The target is N-acetylglutamate synthase from Algoriphagus, possibly a single domain of it. The binding site lies mostly on beta strands, where hydrophobic and charged side chains mingle, and takes in a few loop residues.

Target sequence: MKTNYNQRKFKIVQTSGAGELDSDQIFVYMQKGEILTCTYSGVGVLQGNILGKVDPSTGSLIFTYHQLNDQGELSSGICQSTPEFLDSGKIRLHEKWEWLSGKKGIGESILEEI

Starting antibody Fv: VH: QVQLQESGPGLVKPSETLSLTCTVSGFFLPGDTIHWVRQAPGKGLEWLGVILYSETTKYNTPFTSRLTISVDTSKNQFSLKLSSVTAADTAVYYCARGNFHPIDHWGQGTLVTVSS VL: EIVLTQSPDFQSVTPKEKVTITCRASQSVTSLLHWYQQKPDQSPKLLIKHAKYLESGIPSRFSGSGSGTDFTLTINSLEAEDAATYYCQQDLGWPWTFGQGTKLEIK

The predicted pose of the binder on its target:
Amino acid sequence: MKTNYNQRKFKIVQTSGAGELDSDQIFVYMQKGEILTCTYSGVGVLQGNILGKVDPSTGSLIFTYHQLNDQGELSSGICQSTPEFLDSGKIRLHEKWEWLSGKKGIGESILEEI
Amino acid sequence: QVQLQESGPGLVKPSETLSLTCTVSGFFLPGDTIHWVRQAPGKGLEWLGVILYSETTKYNTPFTSRLTISVDTSKNQFSLKLSSVTAADTAVYYCARGNFHPIDHWGQGTLVTVSS
Amino acid sequence: EIVLTQSPDFQSVTPKEKVTITCRASQSVTSLLHWYQQKPDQSPKLLIKHAKYLESGIPSRFSGSGSGTDFTLTINSLEAEDAATYYCQQDLGWPWTFGQGTKLEIK
């Protein structure tokens, strides 16, 4: 089964750790081949970008992100995102992330498709 | 080719601190994790904790007050310190490496005996 | 904490037979369940990652299945060298946990 994230929309429904984003942020994923991209913003984050790869057999995502917050600070991180396929046909993403620069710490997030 | 080698004293007295070093060949890159896992004689595997590329640590709940995992990135050396040991801490101690998932390389392990 | 419970704890098996080991998680781990083999006096070795994908160099007689809470490791046509203890392990959530182990003995 080949998973495709292109133009699918997600929101954060749970998060922990030292993240900068809130539950109101909508992430519109774009996918070309195995390449995943997303440009996002939210309260406290002026702009962020995701660049990553999709495992087409499992739907797992590995991506880096970088963002500029409203305090003018740049930060970057890496995330591993694992899909849970819901009965509705929507996807829930279980994410583990780690800041690599600008901030420190790790966190976990759950995103759900809108 | 990733190789991990544990080293340290094989005998530790009760109430003292168990101190081990893991030397890891190759680069330590974003997404890499170094784990410590132990196995008491005749028992199963027990995950102790992990250190991530960012040096963030996570510890298994029973060990949060006694365990310290750290790294010297200039030497690719990872340390485990477990304080206030008792005979229950006698085990083979492994360091192991993961890259996003799962743990895919294990050291050979080193036996630490806690005895007076 | 996510508890992994394996069944059986011990099994004595004859070469060439099919062996099935189960792992049940106390809550869903999605596909983030891995299987390890530990032969006597050796370090654990990764067999199967993400529930069903064989690690490179592992014989095809090993297979895995399941998702969510119920997982199975299968050994088709058991060989004498497969005498070992087998562990499941989850890495969905902290702390990471191992099952209690399943020891296979070969007759």

Numbering runs sequentially along each chain and follows no antibody scheme. All structures and binding effects here are computed, not measured. Each design is compared with the template, the best design so far.

Design 1 has tyrosine in place of light-chain Thr30 (CDR-L1) and serine in place of light-chain Leu92 (CDR-L3). The starting antibody has no reliable pose, so the old contacts are unknown. Does this variant retain, exceed or fall short of its binding?

Result: It exceeds it in the prediction and becomes the template. Tyr30 lies against target Glu84, His94 and Ile110, while Ser92 only grazes target Lys96 and Glu108. The ring may provide an anchor, but the two changes are not separated.

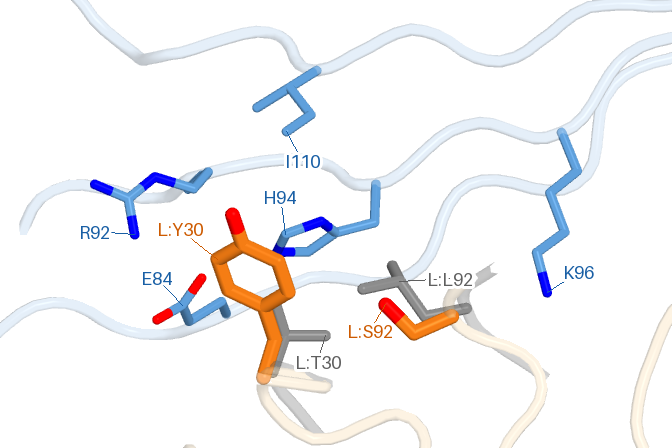
Light-chain Tyr30 and Ser92 (orange) replace threonine and leucine (gray, old binder overlaid on the new pose), with target Glu84, Arg92, His94, Lys96 and Ile110 in blue. Here and below, any dashes link polar atoms that lie close in one sampled model; the text counts only contacts that most of the models share.

Design 2 has tyrosine in place of heavy-chain Leu52 (CDR-H2), which touches target Glu98. Is this bad news for binding?

Result: No, predicted binding improves greatly, and the change is kept. Tyr52 reaches target Ile106 as well as Glu98, and heavy-chain Gly31 gains a backbone hydrogen bond to that glutamate. The larger ring probably covers this surface better.

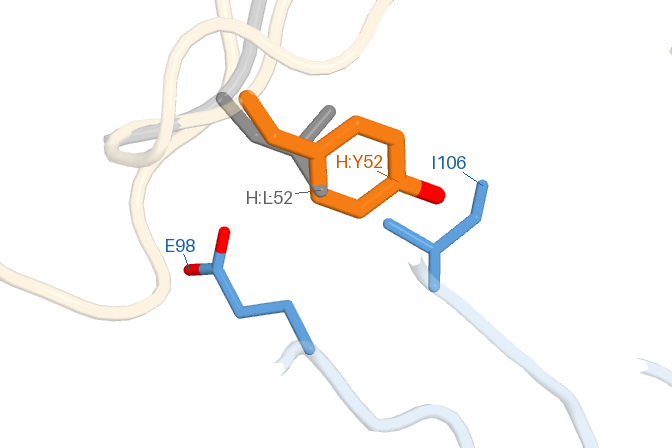
Tyrosine replaces heavy-chain Leu52 near target Glu98 and Ile106.

Design 3 has asparagine in place of heavy-chain Pro30 (CDR-H1), which rests on target Ile78 and Leu100. Is it worth pursuing?

Result: No, it is predicted to bind worse, so proline stays. Asn30 reaches Leu100 but not Ile78. A polar, more flexible residue likely suits this hydrophobic patch less well.

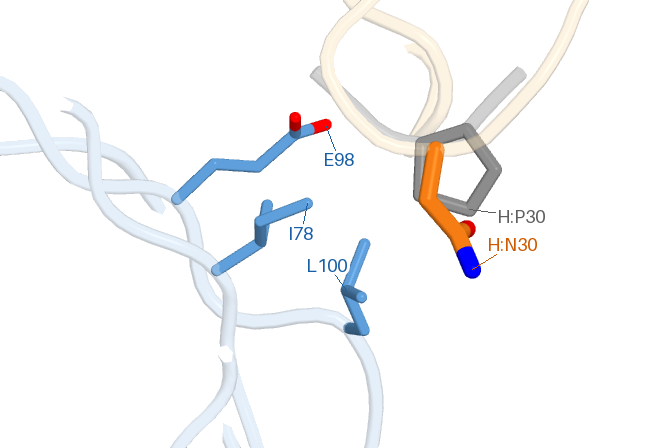
Asparagine replaces heavy-chain Pro30 near target Ile78, Glu98 and Leu100.

Design 4 has asparagine in place of heavy-chain Phe100 (CDR-H3), which contacts target Ile62, Ile78 and Gln80. How does its affinity compare with the template's?

Result: Computed affinity matches closely, and the template stands. Asn100 loses Ile78 but preserves the other contacts, including a backbone hydrogen bond to Gln80. The backbone may matter more here than the ring.

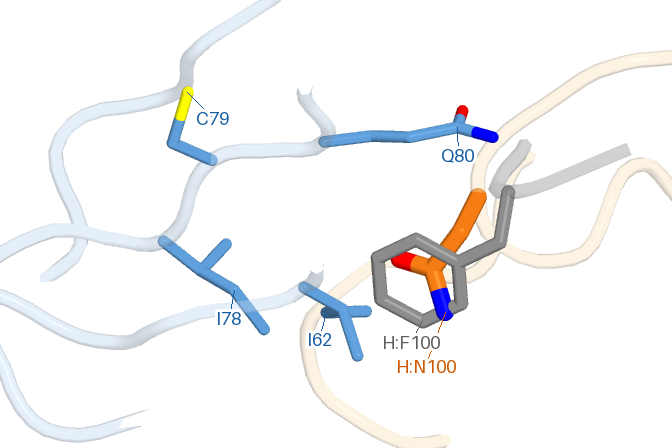
Asparagine replaces heavy-chain Phe100 near target Ile62, Ile78 and Gln80.

Design 5 has phenylalanine in place of heavy-chain Tyr52 and valine in place of light-chain Tyr30. In this template, the first tyrosine touches target Glu98 and Ile106, the second target His94 and Ile110. Does the variant retain, exceed or fall short of the template's binding?

Result: It is predicted to fall short, and both tyrosines stay. Phe52 keeps its partners, whereas Val30 trades Ile110 for target Glu84. That points toward the valine, though neither change is isolated here.

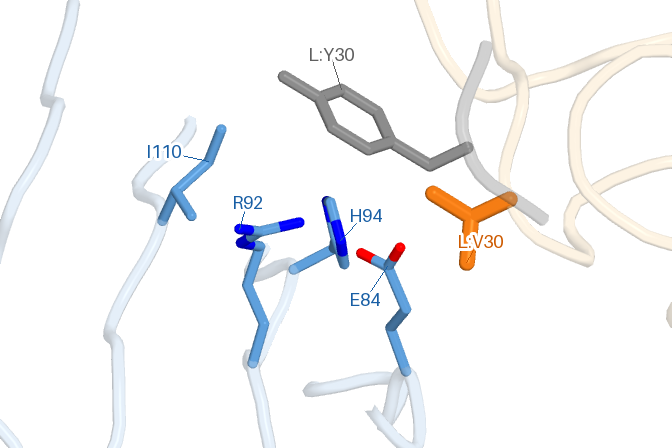
Valine replaces light-chain Tyr30 near target Glu84, Arg92, His94 and Ile110.

Design 6 has leucine in place of light-chain Tyr30, the ring against target His94 and Ile110. Is this bad news for binding?

Result: Yes, modelled binding drops sharply, and the change is discarded. Leu30 touches only His94, and light-chain Trp94 loses its hydrogen bond to target Glu108. Hydrophobicity alone seems a poor substitute for a flat ring.

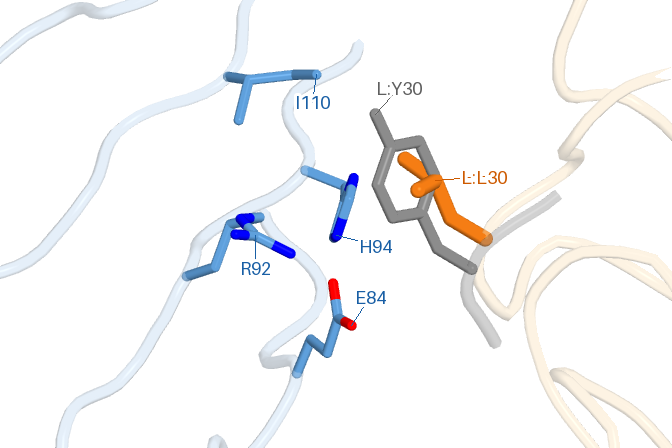
Leucine replaces light-chain Tyr30 near target Glu84, Arg92, His94 and Ile110.

Design 7 has asparagine in place of heavy-chain Tyr52 and isoleucine in place of heavy-chain Thr56. Both CDR-H2 residues contact target Ile106, and the tyrosine also meets target Glu98. Is it worth pursuing?

Result: No, it is predicted to bind far worse, and the template stands. The antibody can no longer be placed reliably, so there are no contacts to explain the loss or divide the blame.

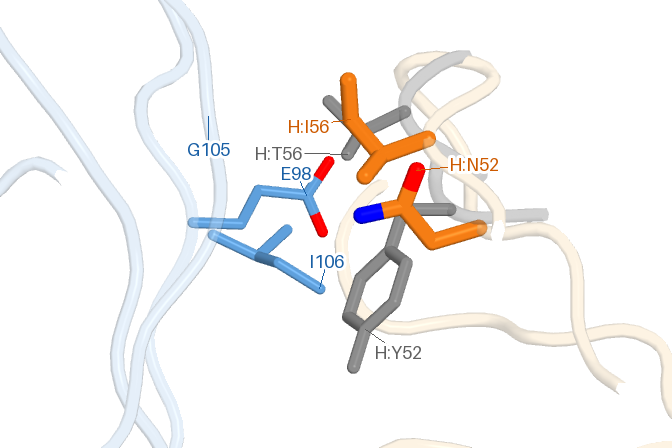
Asparagine and isoleucine replace heavy-chain Tyr52 and Thr56, shown with target Glu98, Gly105 and Ile106.

Design 8 has valine in place of light-chain Ser31 (CDR-L1), which makes no consistent contact with the target. How does its affinity compare?

Result: It is predicted to outperform the template and takes its place. Val31 settles against target Glu84, probably adding nonpolar contact with the glutamate's carbon stem.

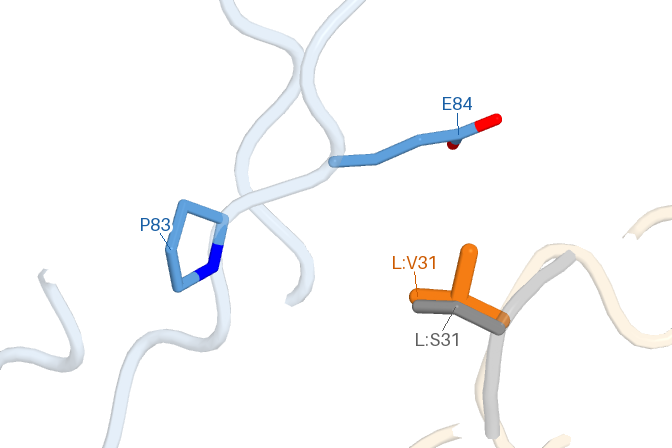
Valine replaces light-chain Ser31 near target Pro83 and Glu84.

Design 9 has phenylalanine in place of light-chain Tyr53 (CDR-L2), which leans on target Thr58. Does it retain, exceed or fall short of the template's binding?

Result: It retains about the same computed binding and is not adopted. Phe53 still meets Thr58, suggesting that the hydroxyl adds little.

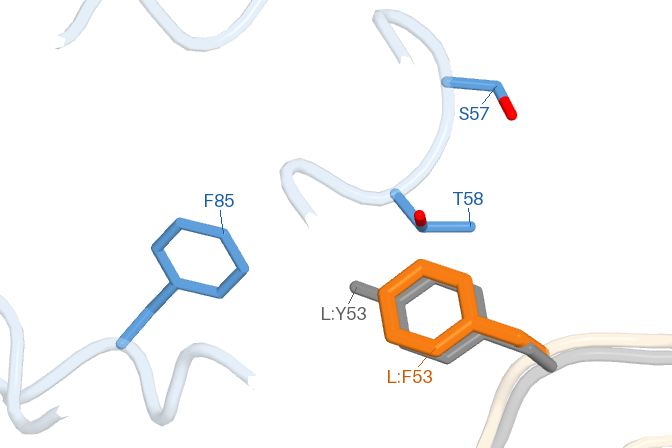
Phenylalanine replaces light-chain Tyr53 near target Ser57, Thr58 and Phe85.

Design 10 has aspartate in place of heavy-chain Asn99 (CDR-H3), which just brushes target Gln80. Is this bad news for binding?

Result: It is neither good nor bad in the prediction, and asparagine stays. Asp99 has no lasting contact with the target, so its charge is probably too peripheral to matter.

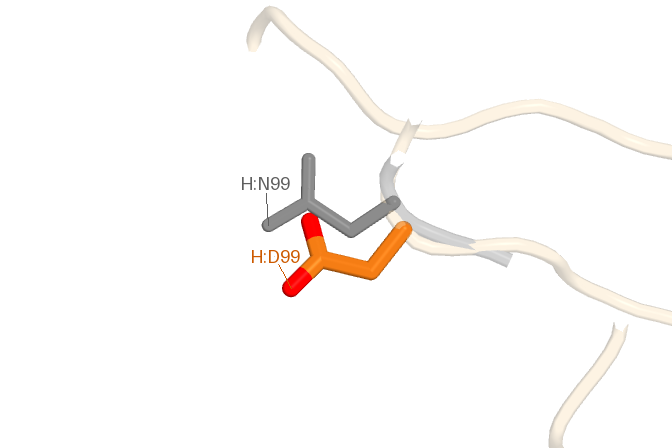
Aspartate replaces heavy-chain Asn99, with no target residue close enough to draw.

Design 11 has valine in place of light-chain Tyr30, this time alone. The tyrosine now spans target Glu84, Arg92, His94 and Ile110. Is the variant worth pursuing?

Result: No, expected binding is far weaker, and tyrosine stays. Val30 misses Arg92 and Ile110, while light-chain Val31 and Leu32 lose target Glu84 and His94, respectively. A new salt bridge from light-chain Asp91 to target Lys96 does not compensate. The ring may help seat the whole loop.

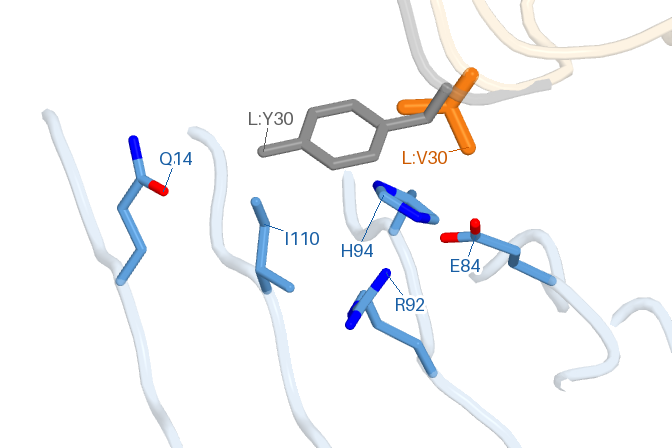
Valine replaces light-chain Tyr30 near target Gln14, Glu84, Arg92, His94 and Ile110.

Design 12 has glutamate in place of heavy-chain Tyr53 (CDR-H2) and serine in place of heavy-chain His101 (CDR-H3). The tyrosine touches target Leu100; the histidine lies against target Gln80, with side-chain and backbone hydrogen bonds to it. How does affinity compare?

Result: Predicted affinity falls short, and neither change is kept. Glu53 sits near target Glu98, where like charges may repel. Ser101 touches target Lys96 but holds Gln80 only through the backbone bond. Either change could be responsible.

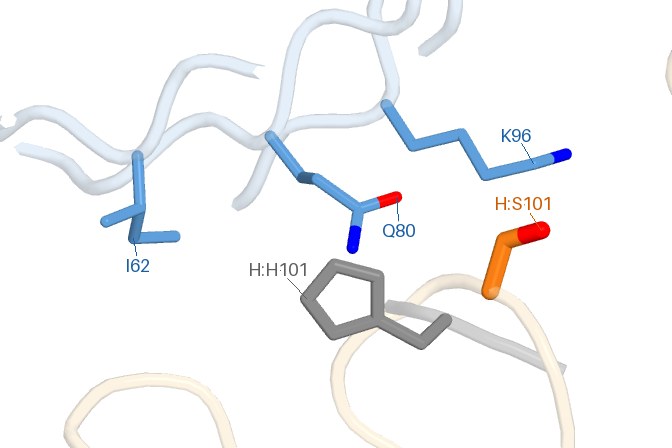
Serine replaces heavy-chain His101 near target Ile62, Gln80 and Lys96.

Design 13 has tyrosine in place of heavy-chain Ser54 (CDR-H2) and arginine in place of light-chain Ser92. The first serine skims target Glu98 and Trp99, the second target Glu108. Does it retain, exceed or fall short of the template's binding?

Result: It falls far short in the prediction, so both serines stay. Tyr54 contacts target Glu98 and Leu100, with a backbone hydrogen bond to Glu98, and Arg92 hydrogen-bonds to target Gln14. However, heavy-chain Tyr53 loses target Leu100. Bulk at either position may disturb neighbors, but the contacts do not readily explain so large a loss.

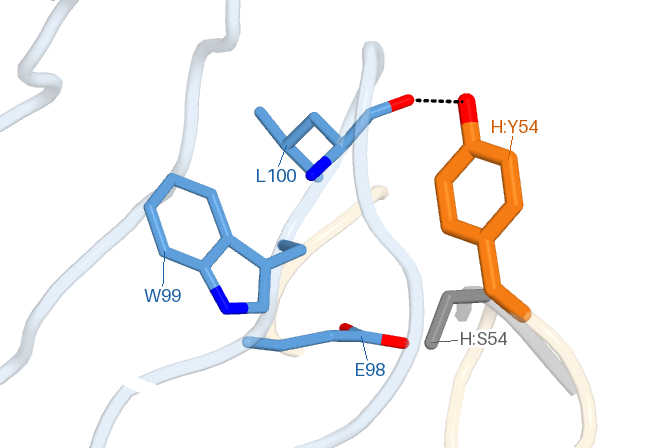
Tyrosine replaces heavy-chain Ser54 near target Glu98, Trp99 and Leu100.

Design 14 has lysine in place of heavy-chain Tyr52 and serine in place of heavy-chain Thr56. The old residues share target Ile106, with the tyrosine also on target Glu98. Is this bad news for binding?

Result: Yes, computed binding weakens, and the template stands. Lys52 keeps both partners, while Ser56 scarcely reaches target Gly105 and Ile106. Losing the ring, the threonine methyl or both may loosen the packing.

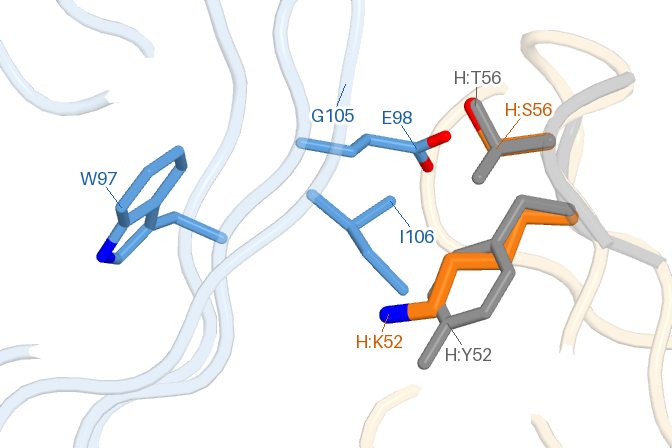
Lysine and serine replace heavy-chain Tyr52 and Thr56 near target Trp97, Glu98, Gly105 and Ile106.

Design 15 has histidine in place of light-chain Tyr30, which covers target Glu84, Arg92, His94 and Ile110. Is it worth pursuing?

Result: Not for binding, which is predicted to be about unchanged, so tyrosine stays. His30 gives up Ile110 but keeps the rest and hydrogen-bonds to Glu84. Given the losses with leucine and valine, an aromatic ring appears to be what counts.

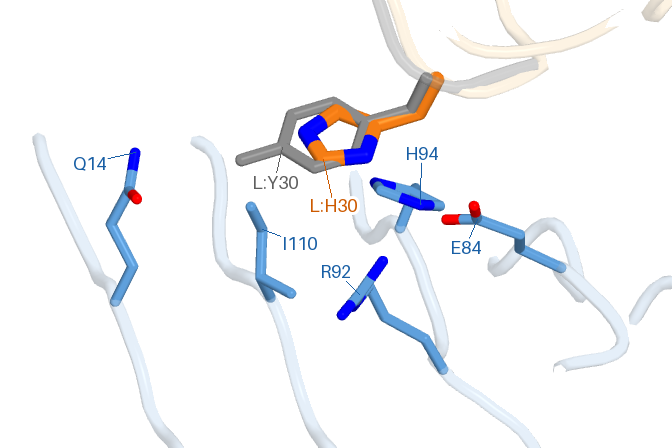
Histidine replaces light-chain Tyr30 near target Gln14, Glu84, Arg92, His94 and Ile110.

Design 8 ranks best overall, combining heavy-chain Tyr52 with light-chain Tyr30, Val31 and Ser92. Its interface is modelled confidently, and its predicted binding is far better than the start's.

Final sequence: VH: QVQLQESGPGLVKPSETLSLTCTVSGFFLPGDTIHWVRQAPGKGLEWLGVIYYSETTKYNTPFTSRLTISVDTSKNQFSLKLSSVTAADTAVYYCARGNFHPIDHWGQGTLVTVSS VL: EIVLTQSPDFQSVTPKEKVTITCRASQSVYVLLHWYQQKPDQSPKLLIKHAKYLESGIPSRFSGSGSGTDFTLTINSLEAEDAATYYCQQDSGWPWTFGQGTKLEIK

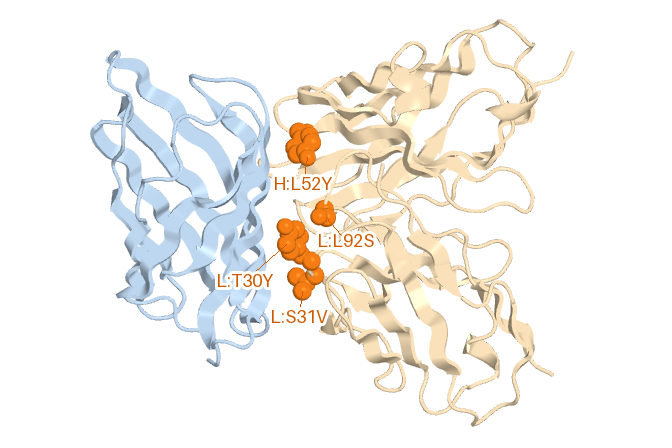
The final complex shows the target in pale blue, the binder in pale orange and the side chains that differ from the start as orange spheres.

Against this target, the predictions favor aromatic anchors on both chains: tyrosine or histidine at light-chain 30, over target Glu84, Arg92 and His94, and tyrosine at heavy-chain 52, across target Glu98 and Ile106. They also favor a small hydrophobic valine at light-chain 31 and proline at heavy-chain 30. Paired changes give less certain support for heavy-chain Tyr53 on target Leu100, heavy-chain Thr56 on target Ile106 and heavy-chain His101 bonded to target Gln80. Heavy-chain 99 and 100 and light-chain 53 tolerate the substitutions tried.

The predictions disfavor aliphatic side chains at light-chain 30 and leucine at heavy-chain 52. More tentatively, they disfavor other ringless residues at heavy-chain 52, negative charge beside target Glu98, and enlarging the serines at heavy-chain 54 and light-chain 92 together.